The target is a hemerythrin domain-containing protein from a Myxococcales bacterium.

Target sequence: MTPPGSVRQFLEDQHELLELRLVALERAVRAHALTDAGQRLAGFRGHLARYVRTEERLLFPMYDHVAAAAVESTATATPTARMRDEHAGLGRLVAEIGGLLARGDADTSLLALGTLRSLLLVHGTKEAWIIYPRVAGALSTTMEDALVSDLRAGVPLAC

Starting binder sequence: MTIEELIEELRKIRGNMPDEVEQMREMKGLIEKNVKKFTPEEKNELQDKLVKLWEEGKEEKEKQ

A model of the two together, with the target as the first chain:
């Protein structure tokens, strides 16, 4: 069980919320309610953008600081560099879905949404199993509480 | 199951299921079952191959 108020709980909560938005979006596309689907995609896109921004501004630099202190630096891509590349790819896929919906291509949109969901799931396992454990091992409870507070401030939820 | 086996099963699901929603649910379930067993390198490889799978499917639909 993940402790309440932890960075891991924050990550899990954000992925659950993004998944709920994707379920609603998929239902709208299946119903051929494409104006509604477009509005839902815009909401998902905004939420994803805020989530990836708060990770890239706060969580990933913390990981990089801790990892550099514990391991020899490399000339190759770091785990956070890979994660930033994945964020950019998710954004491009969301933009492609927007184009598909604007053209009325529900079938290709559903294929892309299923792919997006799968990509986001694999991405989240790397957050949970690679990024967070290294950060958590370096932080006191007080420091983690402060980090979680800052991460949450970066993803204000709009109703 | 290996990443290669997982990708092959995903391709079979996409090629054989007529309903795209069922297809996507089946693909997600299969990924969820396997991904926690993968090393970080294997998770990266899976991510890359999922992107390639999307590109292949997109190209196939554009030919129609």
């Amino acid at each position: 069980m993940t402790p309440p108020g932890s960075v891991r709980q924050f990550l899990e909560d954000q992925h659950e919320l993004l998944e709920l938005r994707l379920v609603a979006l998929e239902r709208a596309v299946r119903a051929h309610a494409l104006t509604d689907a477009g509005q839902r995609l815009a909401g998902f896109r905004g939420h994803l953008a805020r989530y990836v921004r708060t990770e890239e501004r706060l969580l990933f630099p913390m990981y990089d600081h801790v990892a550099a202190a514990a391991v020899e630096s490399t000339a190759t891509a770091t785990p956070t560099a890979r994660m930033r590349d994945e964020h950019a790819g998710l954004g491009r896929l969301v933009a492609e879905i927007g184009g598909l919906l604007a053209r009325g291509d529900a079938d290709t949109s559903l294929l892309a949404l299923g792919t997006l969901r799968s990509l986001l799931l694999v991405h989240g396992t790397k957050e949970a199993w690679i990024i967070y454990p290294r950060v958590a091992g370096a932080l006191s409870t007080t420091m983690e509480d402060a980090l979680v507070s800052d991460l949450r401030a970066g993803v204000p939820l709009a109703c | 199951m290996t990443i290669e086996e997982l990708i092959e099963e995903l391709r079979k699901i996409r090629g054989n299921m007529p309903d795209e929603v069922e297809q996507m649910r089946e693909m997600k379930g299969l990924i969820e079952k396997n991904v926690k067993k993968f090393t970080p390198e294997e998770k990266n490889e899976l991510q890359d191959k999922l992107v390639k799978l999307w590109e292949e499917g997109k190209e196939e639909k554009e030919k129609q």

Every structure here is predicted, and every statement about binding is inferred from those structures rather than measured.

## Mutant 1: N44L

Binder N44, on helix 3, hydrogen-bonds to target R82 and K126. What happens with leucine there?

Result: The swap is predicted to weaken binding greatly. No reliable pose emerges, but leucine's greasy side chain probably suits these charged neighbours poorly.

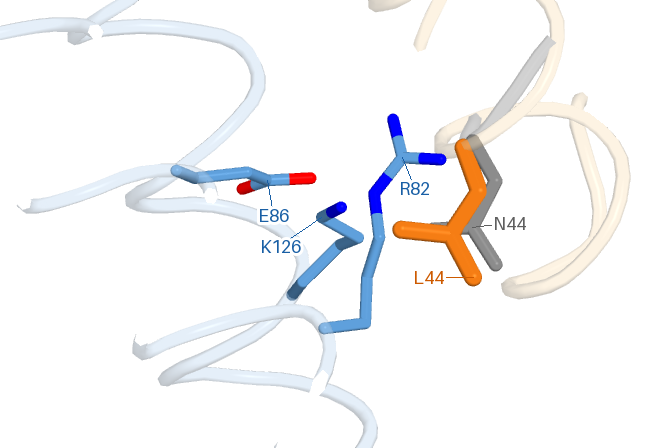
N44L overlaid on the parent pose, with the old side chain gray, the new one orange and target R82, E86 and K126 blue. Here and below, any dashes link polar atoms that lie close in one sampled model; a bond that most other predictions lack is treated as absent in the text.

## Mutant 2: N44D and Q47K

Binder Q47 lies against target E86, L119 and V122 and hydrogen-bonds to the L119 backbone. What if it becomes lysine while N44 becomes aspartate?

Result: Predicted binding is much weaker. The binder's placement is uncertain, and neither swap can be blamed individually.

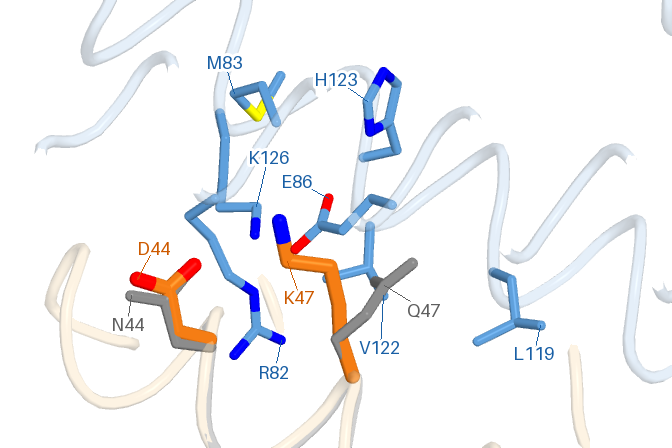
N44D and Q47K overlaid on the parent pose, near target R82, E86, L119 and K126.

## Mutant 3: L50F

Binder L50, on helix 3, rests against target S118 and L119. How does phenylalanine compare?

Result: L50F is predicted to weaken binding sharply, leaving no trustworthy pose. The rigid ring may be too bulky here.

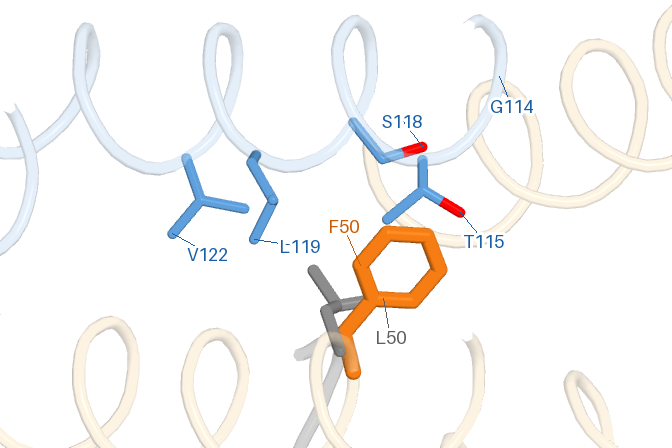
L50F overlaid on the parent pose, near target S118 and L119.

## Mutant 4: Q47M

Methionine is about as long as glutamine, but nonpolar. What does it do in place of binder Q47, beside target E86, L119 and V122?

Result: It is predicted to weaken binding. Without a dependable pose, the cause remains unclear.

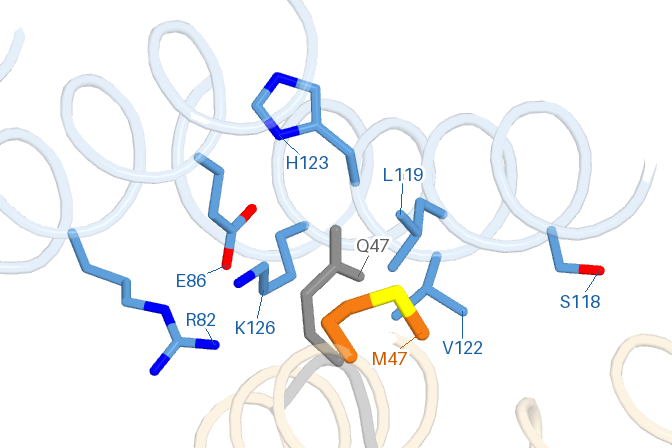
Q47M overlaid on the parent pose, near target E86, L119 and V122.

## Mutant 5: D48W

Binder D48, on helix 3, forms a salt bridge with target R82. What follows from a swap to tryptophan?

Result: Predicted binding weakens greatly, and the model cannot place the binder with confidence. Losing the charge pair is a plausible cause, as is the added bulk.

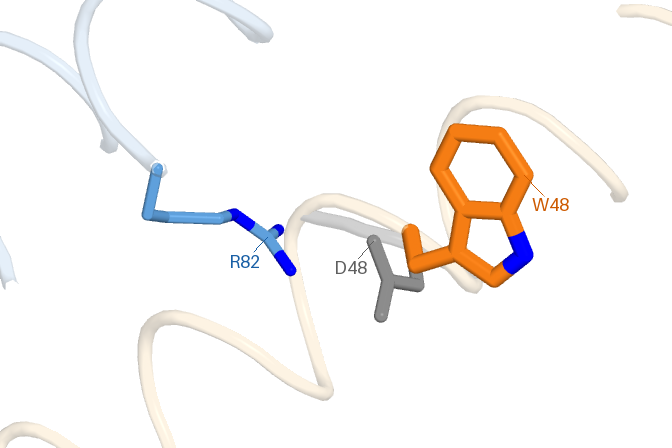
D48W overlaid on the parent pose, near target R82.

## Mutant 6: E20L and K28Q

On binder helix 2, E20 sits by target D107, while K28 forms a salt bridge with target E19 and lies against target R117. What does making both neutral do?

Result: The pair is predicted to strengthen binding greatly and becomes the parent sequence. L20 contacts target D107 and L110, while Q28 hydrogen-bonds to target S118 and touches R117 and L121. Binder V21 also gains target L110, and binder K61 pairs with target D107. Relieving two like-charge repulsions probably outweighs the lost salt bridge, though the credit cannot be divided.

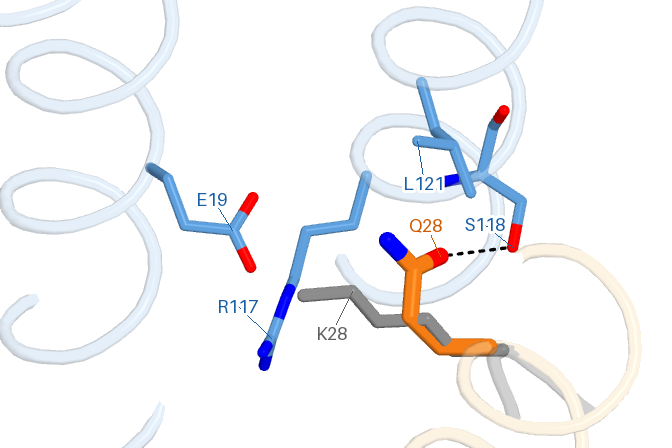
K28Q with target E19, R117, S118 and L121.

## Mutant 7: M17I

Binder M17 lies in a loop and makes no consistent contact with the target. What difference does isoleucine make?

Result: M17I is predicted to strengthen binding and joins the parent sequence. I17 makes no lasting contact either, and binder K61 stops packing against target D107, so the contacts do not explain the gain.

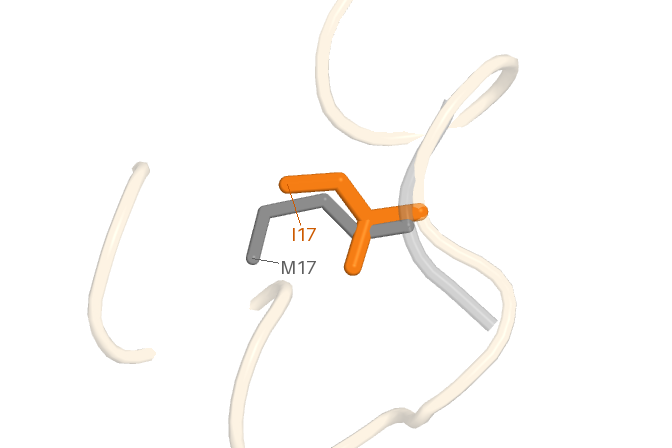
M17I, with no target residue near enough to draw.

## Mutant 8: W54Y

Binder W54, on helix 3, lies against target L93, E96, T108, L111, A112 and T115. How does tyrosine fare there?

Result: Predicted binding strengthens greatly, and Y54 enters the parent sequence. It keeps all those neighbours except T108 and adds a hydrogen bond to E96. Binder K58 now touches target T108, and binder K61 again packs against target D107. Tyrosine probably suits a largely nonpolar patch with an acid at its edge.

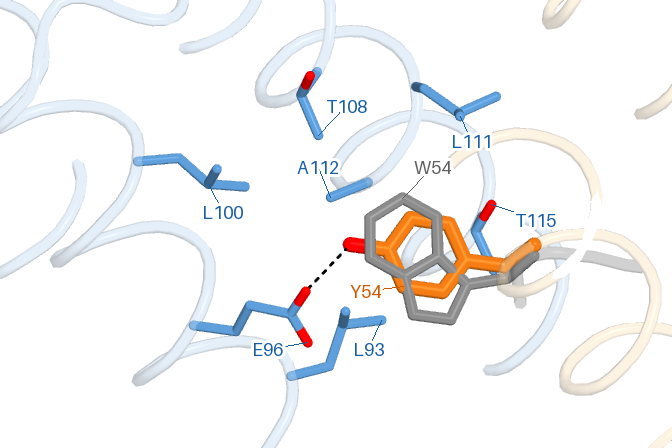
W54Y with target L93, E96, L111, A112 and T115.

## Mutant 9: N44H

The parent sequence still has N44 hydrogen-bonding to target R82 and K126. What about histidine?

Result: This swap is predicted to weaken binding. H44 touches both residues and keeps the bond to K126, but the backbone hydrogen bond to R82 disappears. The larger ring may fit less well between them.

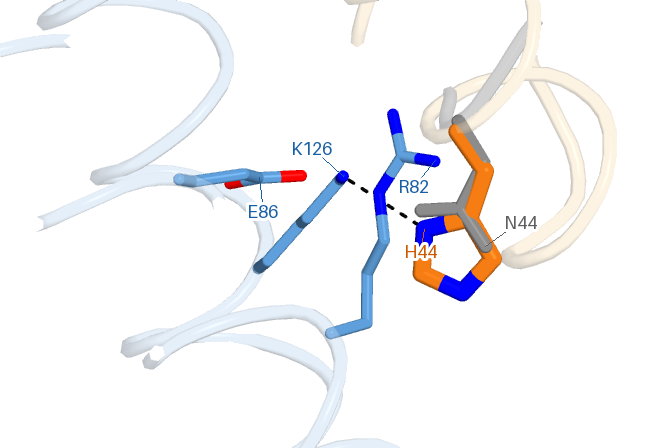
N44H with target R82, E86 and K126.

## Mutant 10: D19E and M24Y

Binder D19, in a loop, forms a salt bridge with target R30, and binder M24, on helix 2, rests on target G114. What happens when both grow?

Result: Together they are predicted to weaken binding severely. Y24 hydrogen-bonds to the backbone of target L110 and L111, but the R30 bridge is lost, as are binder V21's contact with L110 and binder Q28's bond to the target S118 backbone. Either swap could be responsible.

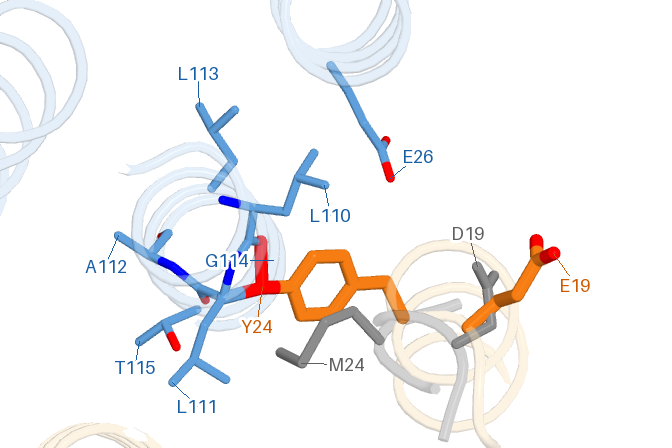
D19E and M24Y, with target L110, L111 and G114.

## Mutant 11: Q28D and E41H

Binder Q28 hydrogen-bonds to target S118 and touches R117 and L121, while binder E41 has no regular partner on the target. What do aspartate and histidine bring?

Result: Much weaker binding is predicted. D28 gains a salt bridge with R117 but loses L121 and the bond to the S118 backbone, and H41 stays out of contact. The bridge may not repay those losses, although an effect of E41H cannot be excluded.

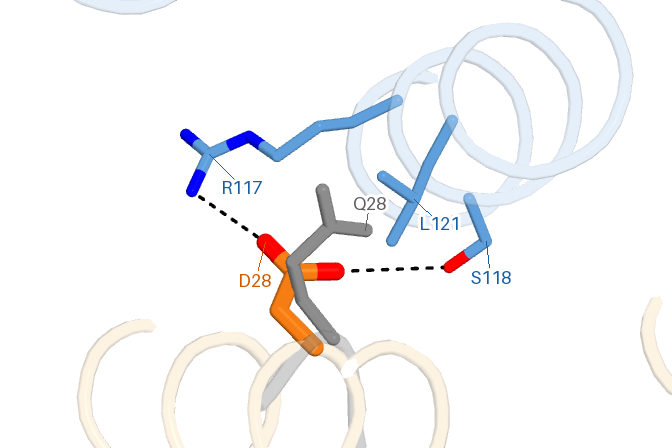
Q28D with target R117, S118 and L121.

## Mutant 12: E41I and K61L

On binder helix 3, E41 makes no stable target contact and K61 touches target D107. What if both turn hydrophobic?

Result: Predicted binding is about the same, so the parent sequence stays. L61 touches target D107, T108 and L111, while I41 finds no partner. The extra packing brings no evident net gain.

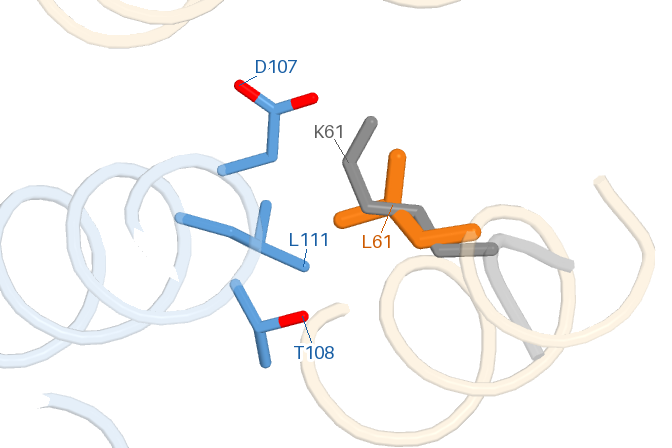
K61L with target D107, T108 and L111.

## Mutant 13: K36Q

Binder K36, on helix 2, only grazes target W129. What does glutamine change?

Result: The swap is predicted to leave binding essentially unchanged and is not kept. Q36 lies against W129 and hydrogen-bonds to it, but at the interface's edge such a bond may merely replace one to water.

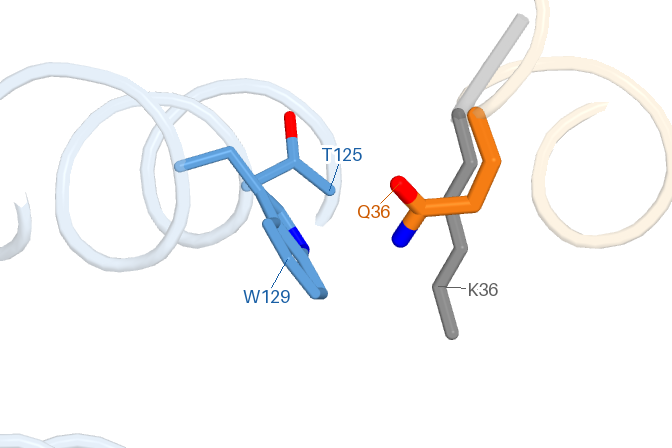
K36Q with target T125 and W129.

## Mutant 14: Q28N

Binder Q28 touches target R117 and L121 and hydrogen-bonds to S118. What comes of shortening it to asparagine?

Result: Little changes in predicted binding, and Q28 stays. N28 gives up R117 and L121 but keeps both bonds to S118 and adds one to the target G114 backbone. A neutral amide bonded to S118 may matter more than exact length.

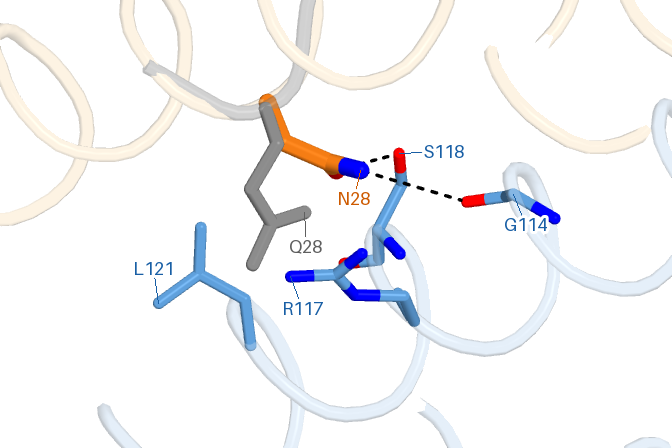
Q28N with target G114, R117, S118 and L121.

## Mutant 15: Q47F

Binder Q47 still contacts target E86, L119 and V122 and bonds to the L119 backbone. How does phenylalanine do?

Result: Binding is predicted to hold level, and the swap is not adopted. F47 loses the hydrogen bond and V122 but reaches target L90, which may compensate. Methionine fared worse, though in an earlier parent sequence.

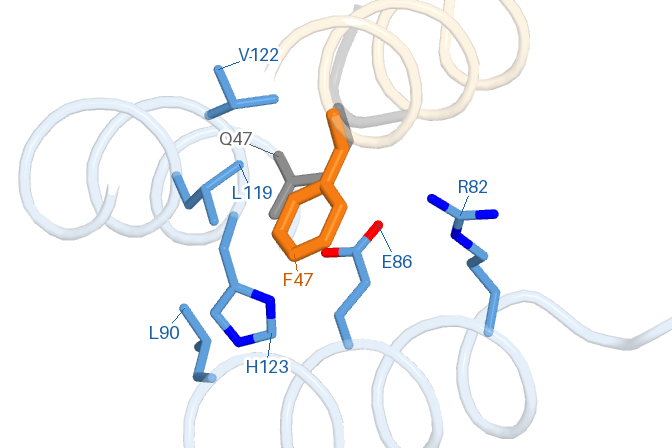
Q47F with target E86, L90, L119 and V122.

## Mutant 16: K58H

Binder K58, on helix 3, forms a salt bridge with target E96 and touches T108. What happens with histidine?

Result: K58H is predicted to weaken binding drastically. H58 keeps T108 but loses the bridge, probably because histidine is shorter and mostly uncharged.

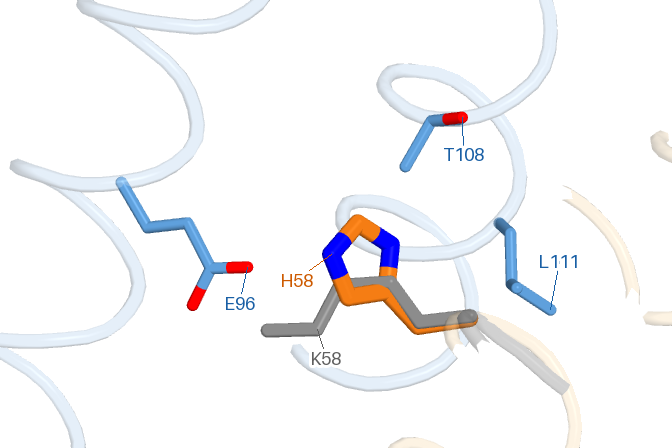
K58H with target E96, T108 and L111.

## Mutant 17: N44D

Binder N44 hydrogen-bonds to target R82 and K126. What does aspartate do this time, without Q47K?

Result: Predicted binding hardly moves, so N44 remains. D44 keeps the backbone bond to R82 and forms salt bridges with both residues, perhaps offset by repulsion from target E86. This casts suspicion on Q47K in mutant 2, although the parent sequence has since changed.

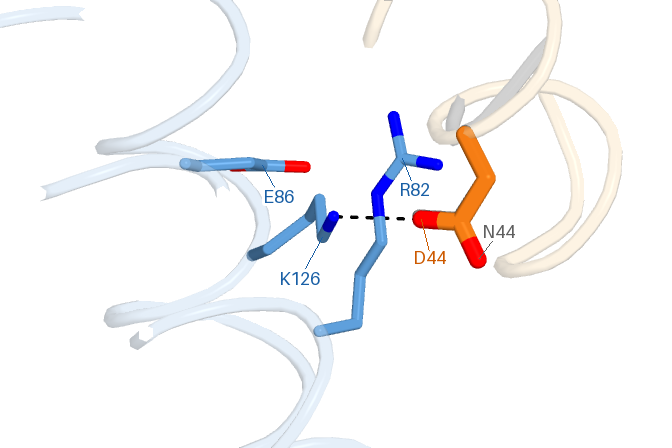
N44D with target R82, E86 and K126.

## Mutant 18: Y54F

Binder Y54 lies against target L93, L111, A112 and T115 and hydrogen-bonds to E96. What does removing its hydroxyl do?

Result: The swap is predicted to weaken binding greatly. F54 keeps the same neighbours but loses the bond to E96, which strongly suggests that this bond underlies tyrosine's advantage.

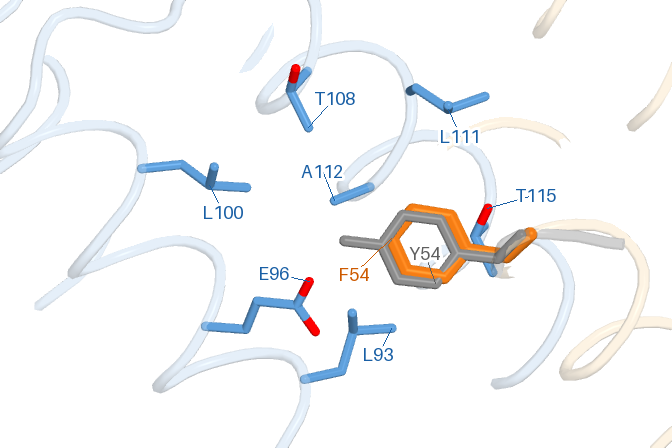
Y54F with target L93, E96, L111, A112 and T115.

## Mutant 19: I31F and Y54H

Binder I31, on helix 2, touches target L121, and binder Y54 spans the patch from target L93 to T115 while bonding to E96. How do phenylalanine and histidine fare together?

Result: Predicted binding is far weaker. H54 keeps the E96 bond but loses target L111, while F31 adds target S118 and V122. Binder D19, V21 and M24 lose contacts with target R30, L110 and G114, respectively. The smaller ring at 54 or crowding at 31 could be responsible.

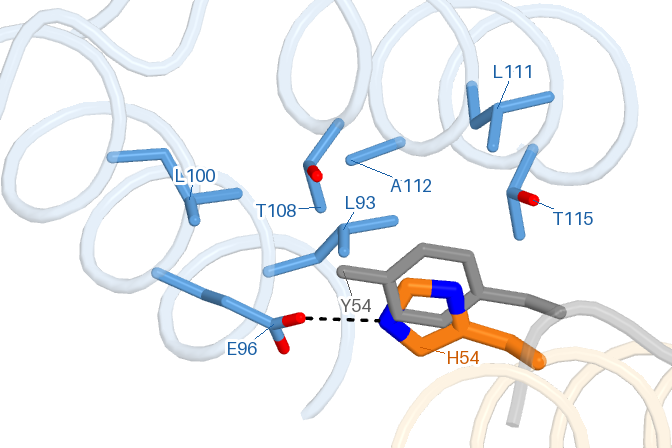
Y54H with target L93, E96, L111, A112 and T115.

## What this target wants

The best design carries M17I, E20L, K28Q and W54Y. It is predicted to bind far more strongly than the starting binder, with a confidently modelled interface.

Final binder sequence: MTIEELIEELRKIRGNIPDLVEQMREMQGLIEKNVKKFTPEEKNELQDKLVKLYEEGKEEKEKQ

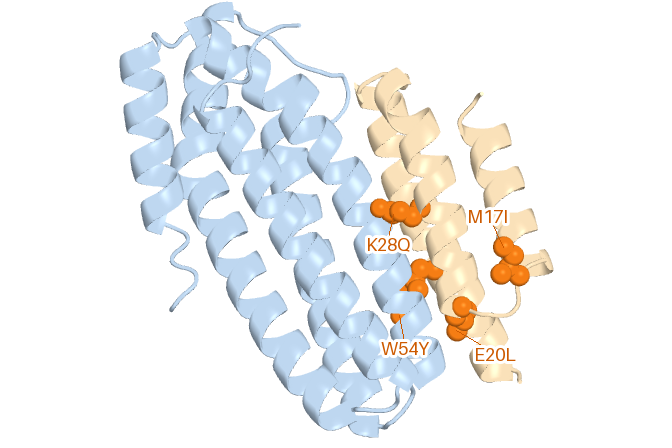
The final complex, with the target pale blue, the binder pale orange and the changed side chains as orange spheres.

On binder helix 3, the predictions favor tyrosine at 54, which both packs and hydrogen-bonds to target E96, and lysine at 58 to pair with that same acid. They favor a small polar residue, asparagine or aspartate, at 44, aspartate at 48 facing target R82, and leucine at 50 against target S118 and L119. Position 47 accepts glutamine or phenylalanine.

On helix 2, they favor leucine at 20 beside target L110, together with a neutral amide at 28 bonded to target S118. In the loop, isoleucine at 17 is preferred for reasons the contacts do not reveal.

The predictions argue against large rings at binder positions 48 and 50, leucine or histidine at 44, losing either partner of target E96, and probably like charges facing target D107 and R117. Extra contacts alone, as at binder positions 36 and 61, bring no predicted gain.